The target's only histidine sits on a loop at one end of this binding site, which runs from there across a hydrophobic face to an exposed strand edge. The target is a thioesterase family protein from an unclassified Amycolatopsis, possibly just one domain of it, and the binder is a 93-residue minibinder. Every structure and outcome here is a computational prediction, and none comes from an assay.

Target: MDLTRLTASGLGPVNLETTVRFRRELTEPADLVVSCTFLWEPGRKTWRVTQELNTGEGTLIAEVESVSGLLDLTRRRLVDDPAEQWRVNATHPELLGLPPLGADWPRA

Starting binder: SEKKRRRARFKHNGIEIEVEIEGNVITVRIRLSKKSDKDRIELSAEDIEDFREKLVDALKKAIEDLDDDEADALLAAITQAVRAALLIYLNRR

This is the structural model for those sequences.
Amino acid sequence: MDLTRLTASGLGPVNLETTVRFRRELTEPADLVVSCTFLWEPGRKTWRVTQELNTGEGTLIAEVESVSGLLDLTRRRLVDDPAEQWRVNATHPELLGLPPLGADWPRA
Amino acid sequence: SEKKRRRARFKHNGIEIEVEIEGNVITVRIRLSKKSDKDRIELSAEDIEDFREKLVDALKKAIEDLDDDEADALLAAITQAVRAALLIYLNRR
Repeated sequence: MDLTRLTASGLGPVNLETTVRFRRELTEPADLVVSCTFLWEPGRKTWRVTQELNTGEGTLIAEVESVSGLLDLTRRRLVDDPAEQWRVNATHPELLGLPPLGADWPRA
Repeated sequence: SEKKRRRARFKHNGIEIEVEIEGNVITVRIRLSKKSDKDRIELSAEDIEDFREKLVDALKKAIEDLDDDEADALLAAITQAVRAALLIYLNRR
């Protein structure tokens, strides 16, 4: 198994919380469309991933929110600035919703 | 040129999955069948590993120079979305 740069640095992502909200039952098999968005706030030890599950026709059937942190595997505690660790290690930080290393965070 | 749309497509246990990435939005399209003895999709450890391998291969074809940490982050999100979708489908009444 290949080691990632985060793992080689002794860091591992962990899921801390997942919430599922069911909005409608799926009564027939259907094509499903799931959108995923990474949400970051500077200075937080965690980040969120939100997902909306829709039918191909656009009916919202469920919402999922996950809270994750970056664990220091040696110290067994969360890293203080996981966004910065990802920005340092990521080749394509925009895929994770992050500004490039060295860029300012967008104003909220 | 600044905003790229990337796509990856694969099949797992007879389910066709298409992943599209545009900016910070990941869209997963899942084609589910009405009838099949395989309608029950089980994400055992072996199925999850096979799913992960196929997804990473598809993502690397769609995204130039995708590193392993980025792949792991995308994999976690997409797998969770697929699992949620399959759970809803399998529990429908």

The binder's third strand pairs with target Leu32, Val34 and Cys36. Its second helix lies across the hydrophobic face, and the loop before that helix meets target His92. Each mutant is compared with the incumbent, the best design so far.

## Ile63Met + Glu70Arg

Ile63Met + Glu70Arg comes out far behind in the prediction. In the incumbent, Ile63 rests against target Leu95, while Glu70 lies along target Ala90 to His92 and hydrogen-bonds to the backbone of Thr91 and His92. Arginine cannot accept hydrogen bonds as a carboxylate does, which may matter, but the mutant has no reliable pose to check.

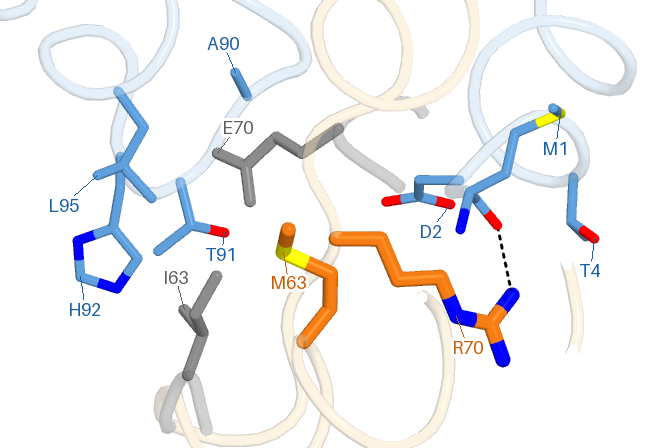
Glu70Arg and Ile63Met near target Thr91, His92 and Leu95, with old side chains gray, new ones orange and target residues blue. Each close-up shows one of several predicted models, with close polar atoms joined by dashes; the text counts only contacts that most of the models share.

## Arg29Ala + Ala85His

Arg29Ala + Ala85His underperforms in silico, and its placement is uncertain. Alanine removes most of the side chain that leaned on target Val33. Ala85 only grazes target Leu32, Val34 and Leu53, a greasy setting where a larger, polar histidine could fit poorly.

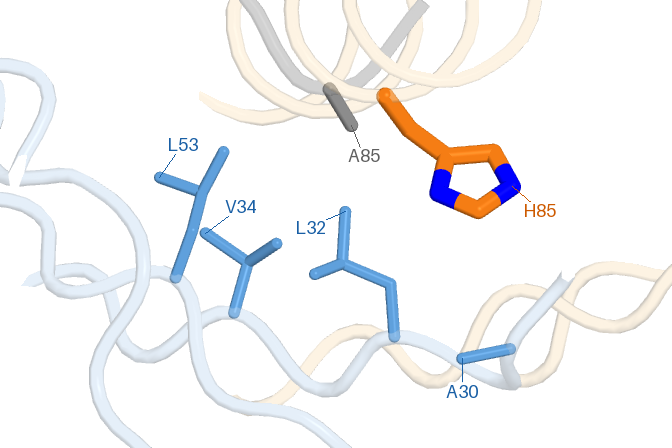
Ala85His beside target Leu32, Val34 and Leu53.

## Leu66Arg + Tyr89Ile

With Leu66Arg + Tyr89Ile, the design falls behind in the prediction. Leu66 has only marginal contact with target His92 and Leu95, whereas Tyr89 lies against target Leu26 and Pro29. Isoleucine may lack the ring's reach, though no dependable model of the new interface emerges.

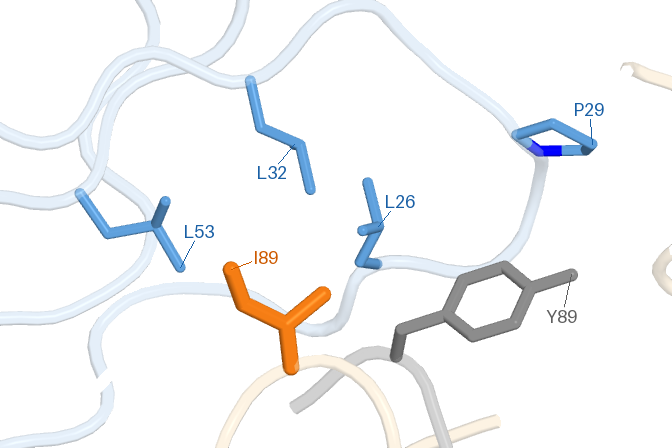
Tyr89Ile near target Leu26, Pro29 and Leu32.

## Leu66Tyr + Asp72Thr

Leu66Tyr + Asp72Thr also underperforms in silico, without a clear pose. Both original residues are peripheral, with Leu66 skimming target His92 and Leu95 and Asp72 skimming target Thr4. Such faint contacts do not explain the loss.

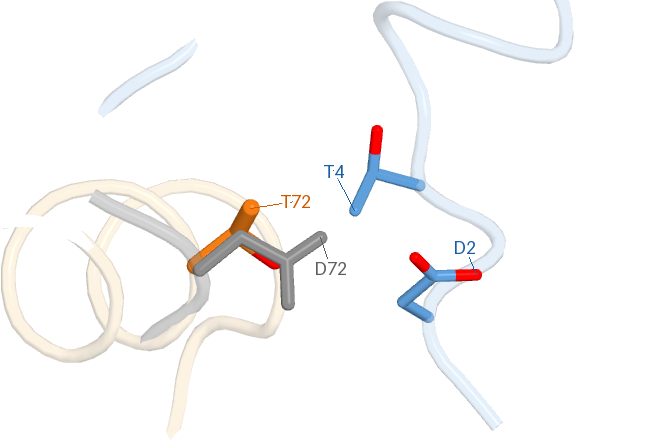
Asp72Thr next to target Asp2 and Thr4.

## Arg6Asn + Ser33Ala

The prediction puts Arg6Asn + Ser33Ala behind the incumbent and cannot place it reliably. Binder Arg6 just reaches target His92, Glu94 and Leu95, and Ser33 brushes target Pro29. Removing a positive charge near Glu94 might cost something, but there was no salt bridge to lose.

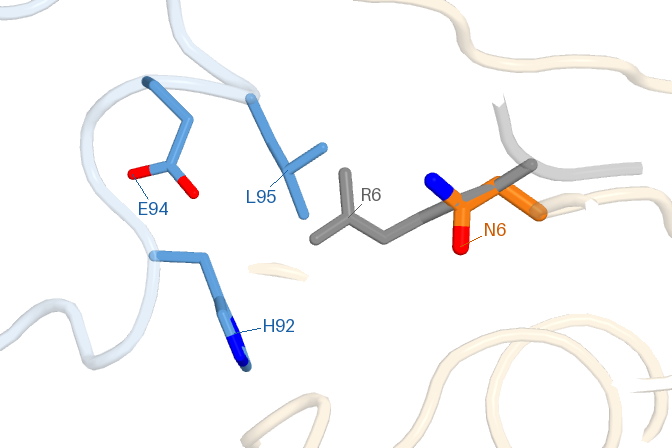
Arg6Asn near target His92, Glu94 and Leu95.

## Ile26Leu + Glu70Tyr

Ile26Leu + Glu70Tyr underperforms by a wide margin in silico, leaving the docking uncertain. Ile26 pairs its backbone with target Cys36 and touches Cys36 and Phe38, and leucine is generally less suited to strands. Tyrosine puts a bulky ring where Glu70 bonded to the target's His92 loop. Either edit could be responsible.

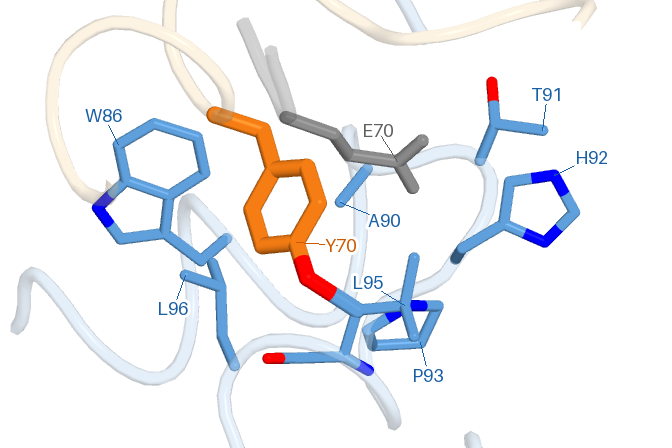
Glu70Tyr among target Trp86, Thr91, His92 and Leu96.

## Ile63Leu + Asp65Pro

Ile63Leu + Asp65Pro comes out behind in the prediction, with no trustworthy pose. Leucine reshapes the side chain that meets target Leu95. Asp65 hydrogen-bonds to target His92 through its backbone, and proline, which lacks an amide hydrogen and restricts the chain, could disturb that arrangement.

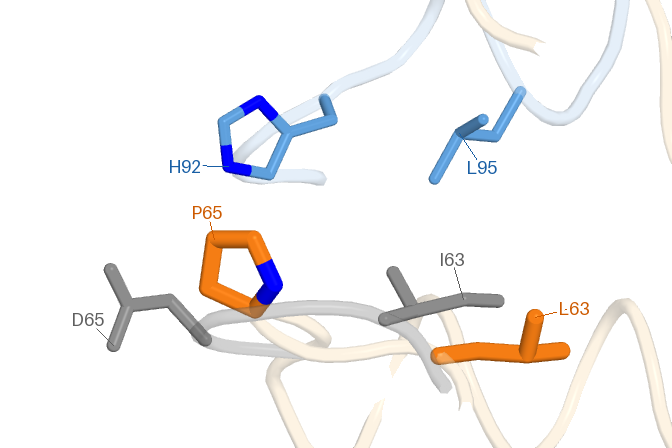
Asp65Pro and Ile63Leu beside target His92 and Leu95.

## Ile30Val + Gln80Ser

Ile30Val + Gln80Ser outperforms the incumbent in silico. Val30 keeps the backbone pairing with target Leu32, while position 80 trades a hydrogen bond to target Ser66 for one to Gln51. Farther along the helix, Ala84 now meets target Leu53, and Ala85 and Ile88 meet target Leu32. The smaller side chains may let the helix settle closer, though neither is tested alone. Both edits carry forward.

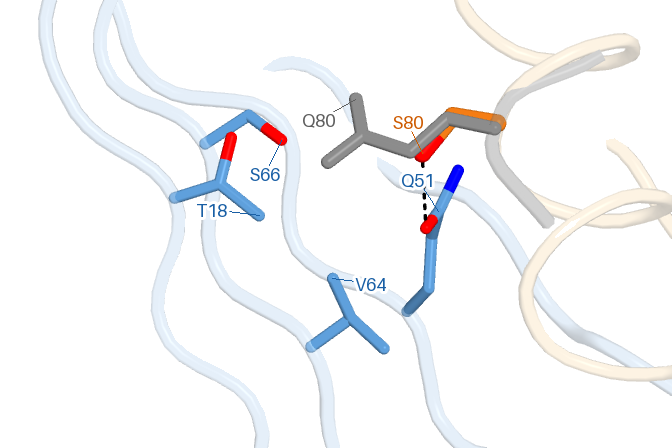
Gln80Ser near target Gln51 and Ser66.

## Glu70Arg + Tyr89Phe

Glu70Arg + Tyr89Phe lands far behind in the prediction and cannot be docked with confidence. In the new incumbent, Tyr89 touches target Leu26 and Leu32 and hydrogen-bonds to the backbone of Ala30 and Leu32. Phenylalanine lacks the hydroxyl for those bonds. However, Glu70Arg has already appeared in one large loss, so the hydroxyl's value remains unclear.

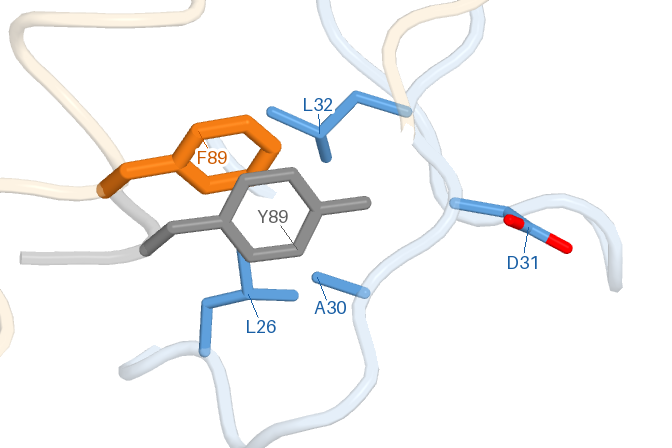
Tyr89Phe beside target Leu26, Ala30 and Leu32.

## Arg31Lys + Asp69Glu

In silico, Arg31Lys + Asp69Glu underperforms, although both edits preserve charge. Lys31 still touches target Asp31 but loses the salt bridge. Asp69 hydrogen-bonded to target Thr4 and the backbone of Arg5 and Leu6, and the longer Glu69 gives these up for a bond to target Trp86.

Binder Asp67 also loses its salt bridge to target Arg5 and its bond to the Thr91 backbone, while Leu74 gains contact with target Leu95. These polar contacts appear to depend on side-chain geometry as well as charge.

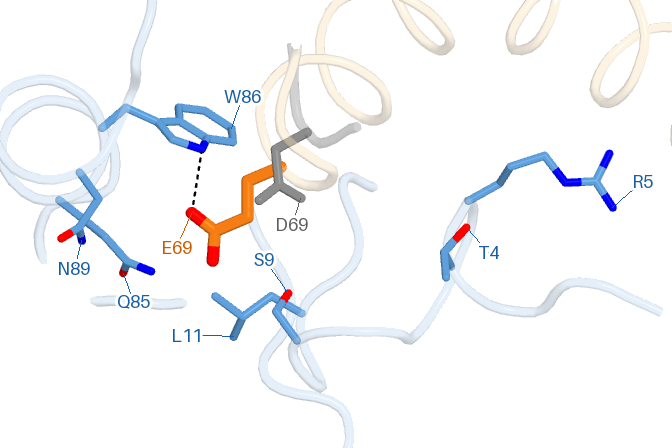
Asp69Glu near target Thr4, Arg5 and Trp86.

## Leu66Asn + Glu70Asn

The computed result for Leu66Asn + Glu70Asn is far behind the incumbent, with the pose unresolved. Asn66 replaces a hydrophobic residue at the fringe of target His92 and Leu95. Asn70 is shorter than glutamate and may not reach the target's Thr91 and His92 backbone. It is also a weak helix former.

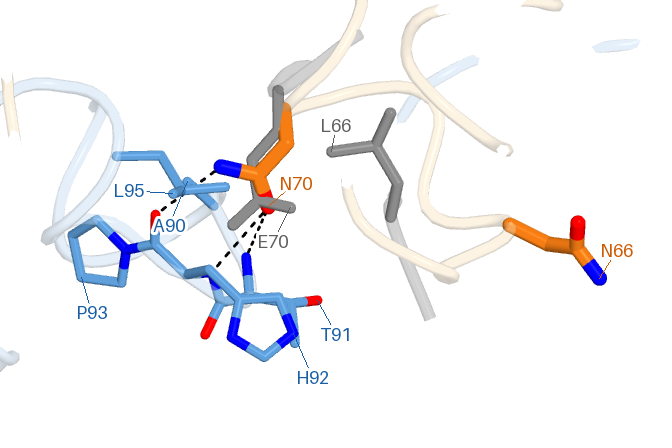
Glu70Asn and Leu66Asn near target Thr91, His92 and Leu95.

## Glu70Arg + Ile88Lys

Glu70Arg + Ile88Lys heavily underperforms in silico and yields no credible pose. Ile88 nestles among target Phe22, Leu26, Leu32 and Ile61, where a lysine's charge would probably be costly to bury. Glu70Arg has now accompanied large losses with three different partners, which makes it a suspect too.

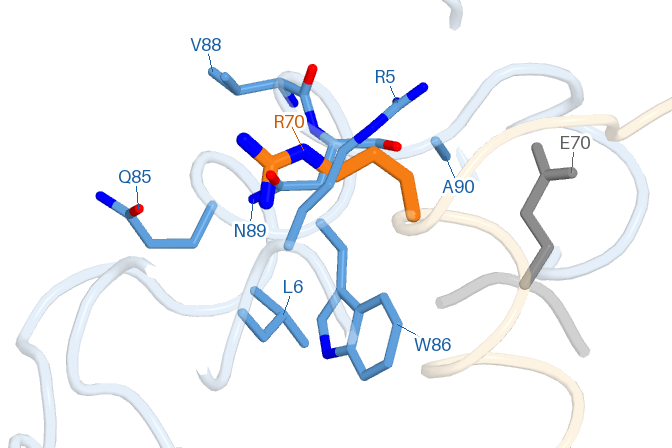
Glu70Arg, with the mutant laid onto the earlier design's pose, near target Arg5, Trp86 and Ala90.

## Asp68Pro + Glu70Thr

Asp68Pro + Glu70Thr comes out far ahead in the prediction. Asp68 sat close to the like charge of target Asp2. Proline removes that repulsion, touches target Asp2 and Thr4, and suits the first turn of a helix. Thr70 gives up glutamate's bonds to the His92 loop and rests against target Leu96, so those bonds are evidently dispensable here. Its compact, partly nonpolar side chain may fit where arginine, tyrosine and asparagine do not.

Nearby, binder Lys60 gains a salt bridge to target Asp2, Ile63 reaches His92, and the Asp65 backbone bonds to Thr91, while Asp67 loses its bridge to Arg5. The two edits share the credit, and both are kept.

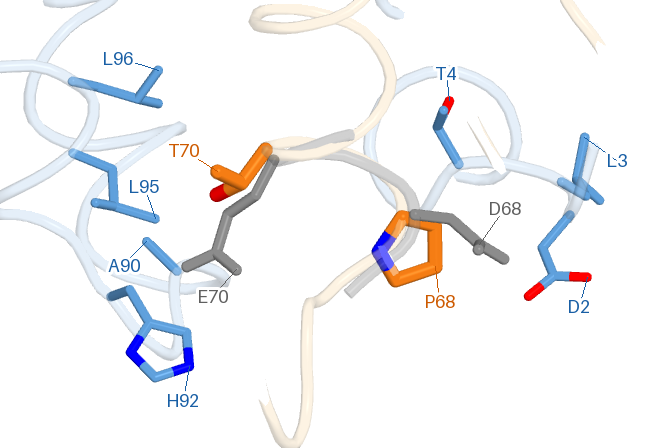
Glu70Thr and Asp68Pro near target Asp2, Thr4, His92 and Leu96.

## Ser80Gln + Tyr89Arg

Ser80Gln + Tyr89Arg finishes about level in the prediction, so the incumbent stays. Gln80 touches target Gln51 without serine's hydrogen bond. Arg89 keeps a bond to the target's Ala30 backbone but loses tyrosine's contacts with Leu26 and Leu32, and binder Arg92 picks up target Pro29. Neither Ser80 nor Tyr89 looks essential, although opposing effects could be cancelling.

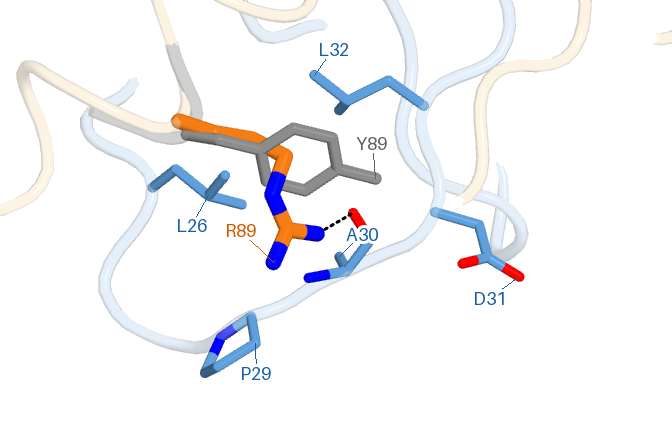
Tyr89Arg beside target Leu26, Ala30 and Leu32.

## Ala73Leu + Ala84Leu

The mutant carrying Ala73Leu + Ala84Leu outperforms in silico. Leu73 keeps alanine's contacts with target Phe38, Trp86 and Leu96 and extends to Trp40 and Trp47. Leu84 adds target Val64 to its contact with Leu53. Binder Ile88 also reaches Leu53, while Pro68 slips away from target Asp2. The leucines probably fill hydrophobic space that alanine left open, and the pair joins the incumbent.

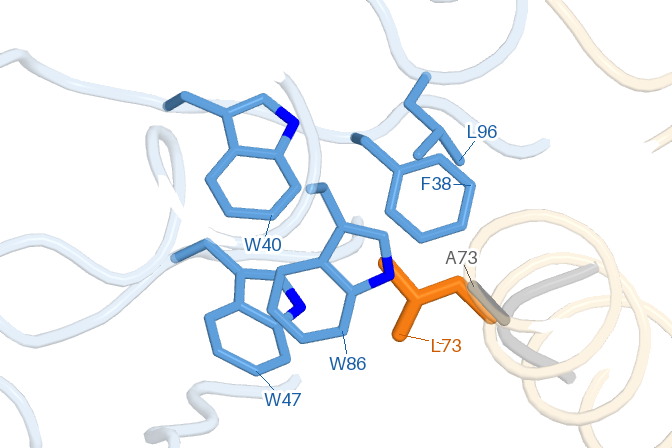
Ala73Leu among target Phe38, Trp40, Trp47, Trp86 and Leu96.

## Val28Trp + Ile63Tyr

Val28Trp + Ile63Tyr ends up far behind in the prediction. Trp28 preserves the backbone pairing with target Val34 and adds side-chain contact with Val34 and Cys36. Tyr63 touches target His92 and Leu95, as isoleucine did. Binder Ile21 and Leu74 gain contact with Leu95, and Leu74 with Leu96.

However, the Glu64 backbone loses its bond to target His92, Ser80 loses its bond to Gln51, and Leu84 parts from Leu53. The added bulk seems to push the helix and loop out of position, though which ring is responsible is unknown.

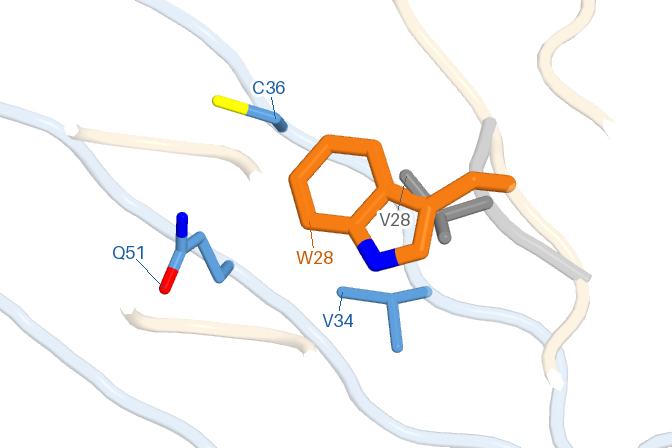
Val28Trp near target Val34, Cys36 and Gln51.

## What this target wants

The best design carries Ile30Val + Asp68Pro + Glu70Thr + Ala73Leu + Gln80Ser + Ala84Leu. It comes out far ahead of the start in the prediction, with a confidently modelled interface.

Final binder: SEKKRRRARFKHNGIEIEVEIEGNVITVRVRLSKKSDKDRIELSAEDIEDFREKLVDALKKAIEDLDPDTADLLLAAITSAVRLALLIYLNRR

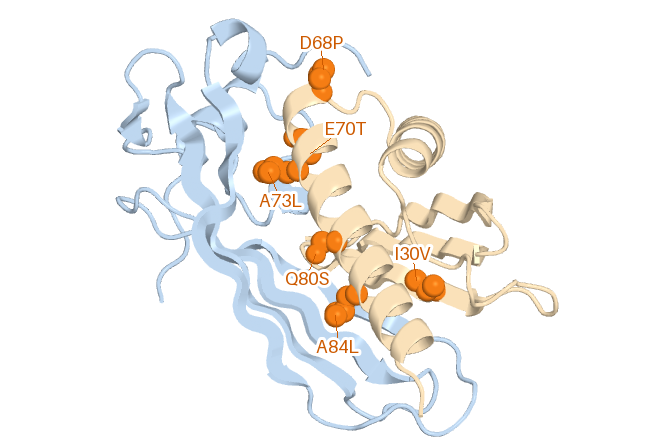
The final complex, with the target pale blue, the binder pale orange and side chains that differ from the start as orange spheres.

The predictions favor a binder strand whose positions 26, 28 and 30 pair with target Cys36, Val34 and Leu32, with Arg31 bridging to target Asp31. Along the helix they favor aliphatic side chains: Leu73 in the aromatic pocket around target Trp86, Leu84 against Leu53 and Val64, and Ile88 among Phe22, Leu26, Leu32 and Ile61. Positions 80 and 89 appear more permissive.

Near the start of that helix, they favor uncharged Pro68 together with compact Thr70, and a short Asp69 to grip the backbone of target Arg5 and Leu6. Binder loop residues 63 to 67 should keep their hold on target Thr91, His92 and Leu95.

The models argue against arginine, tyrosine or asparagine at binder position 70, an acid facing target Asp2, a charge buried at 88, and large rings at 28 and 63 together. Every edit was tested as part of a pair, so each single-position preference is an inference.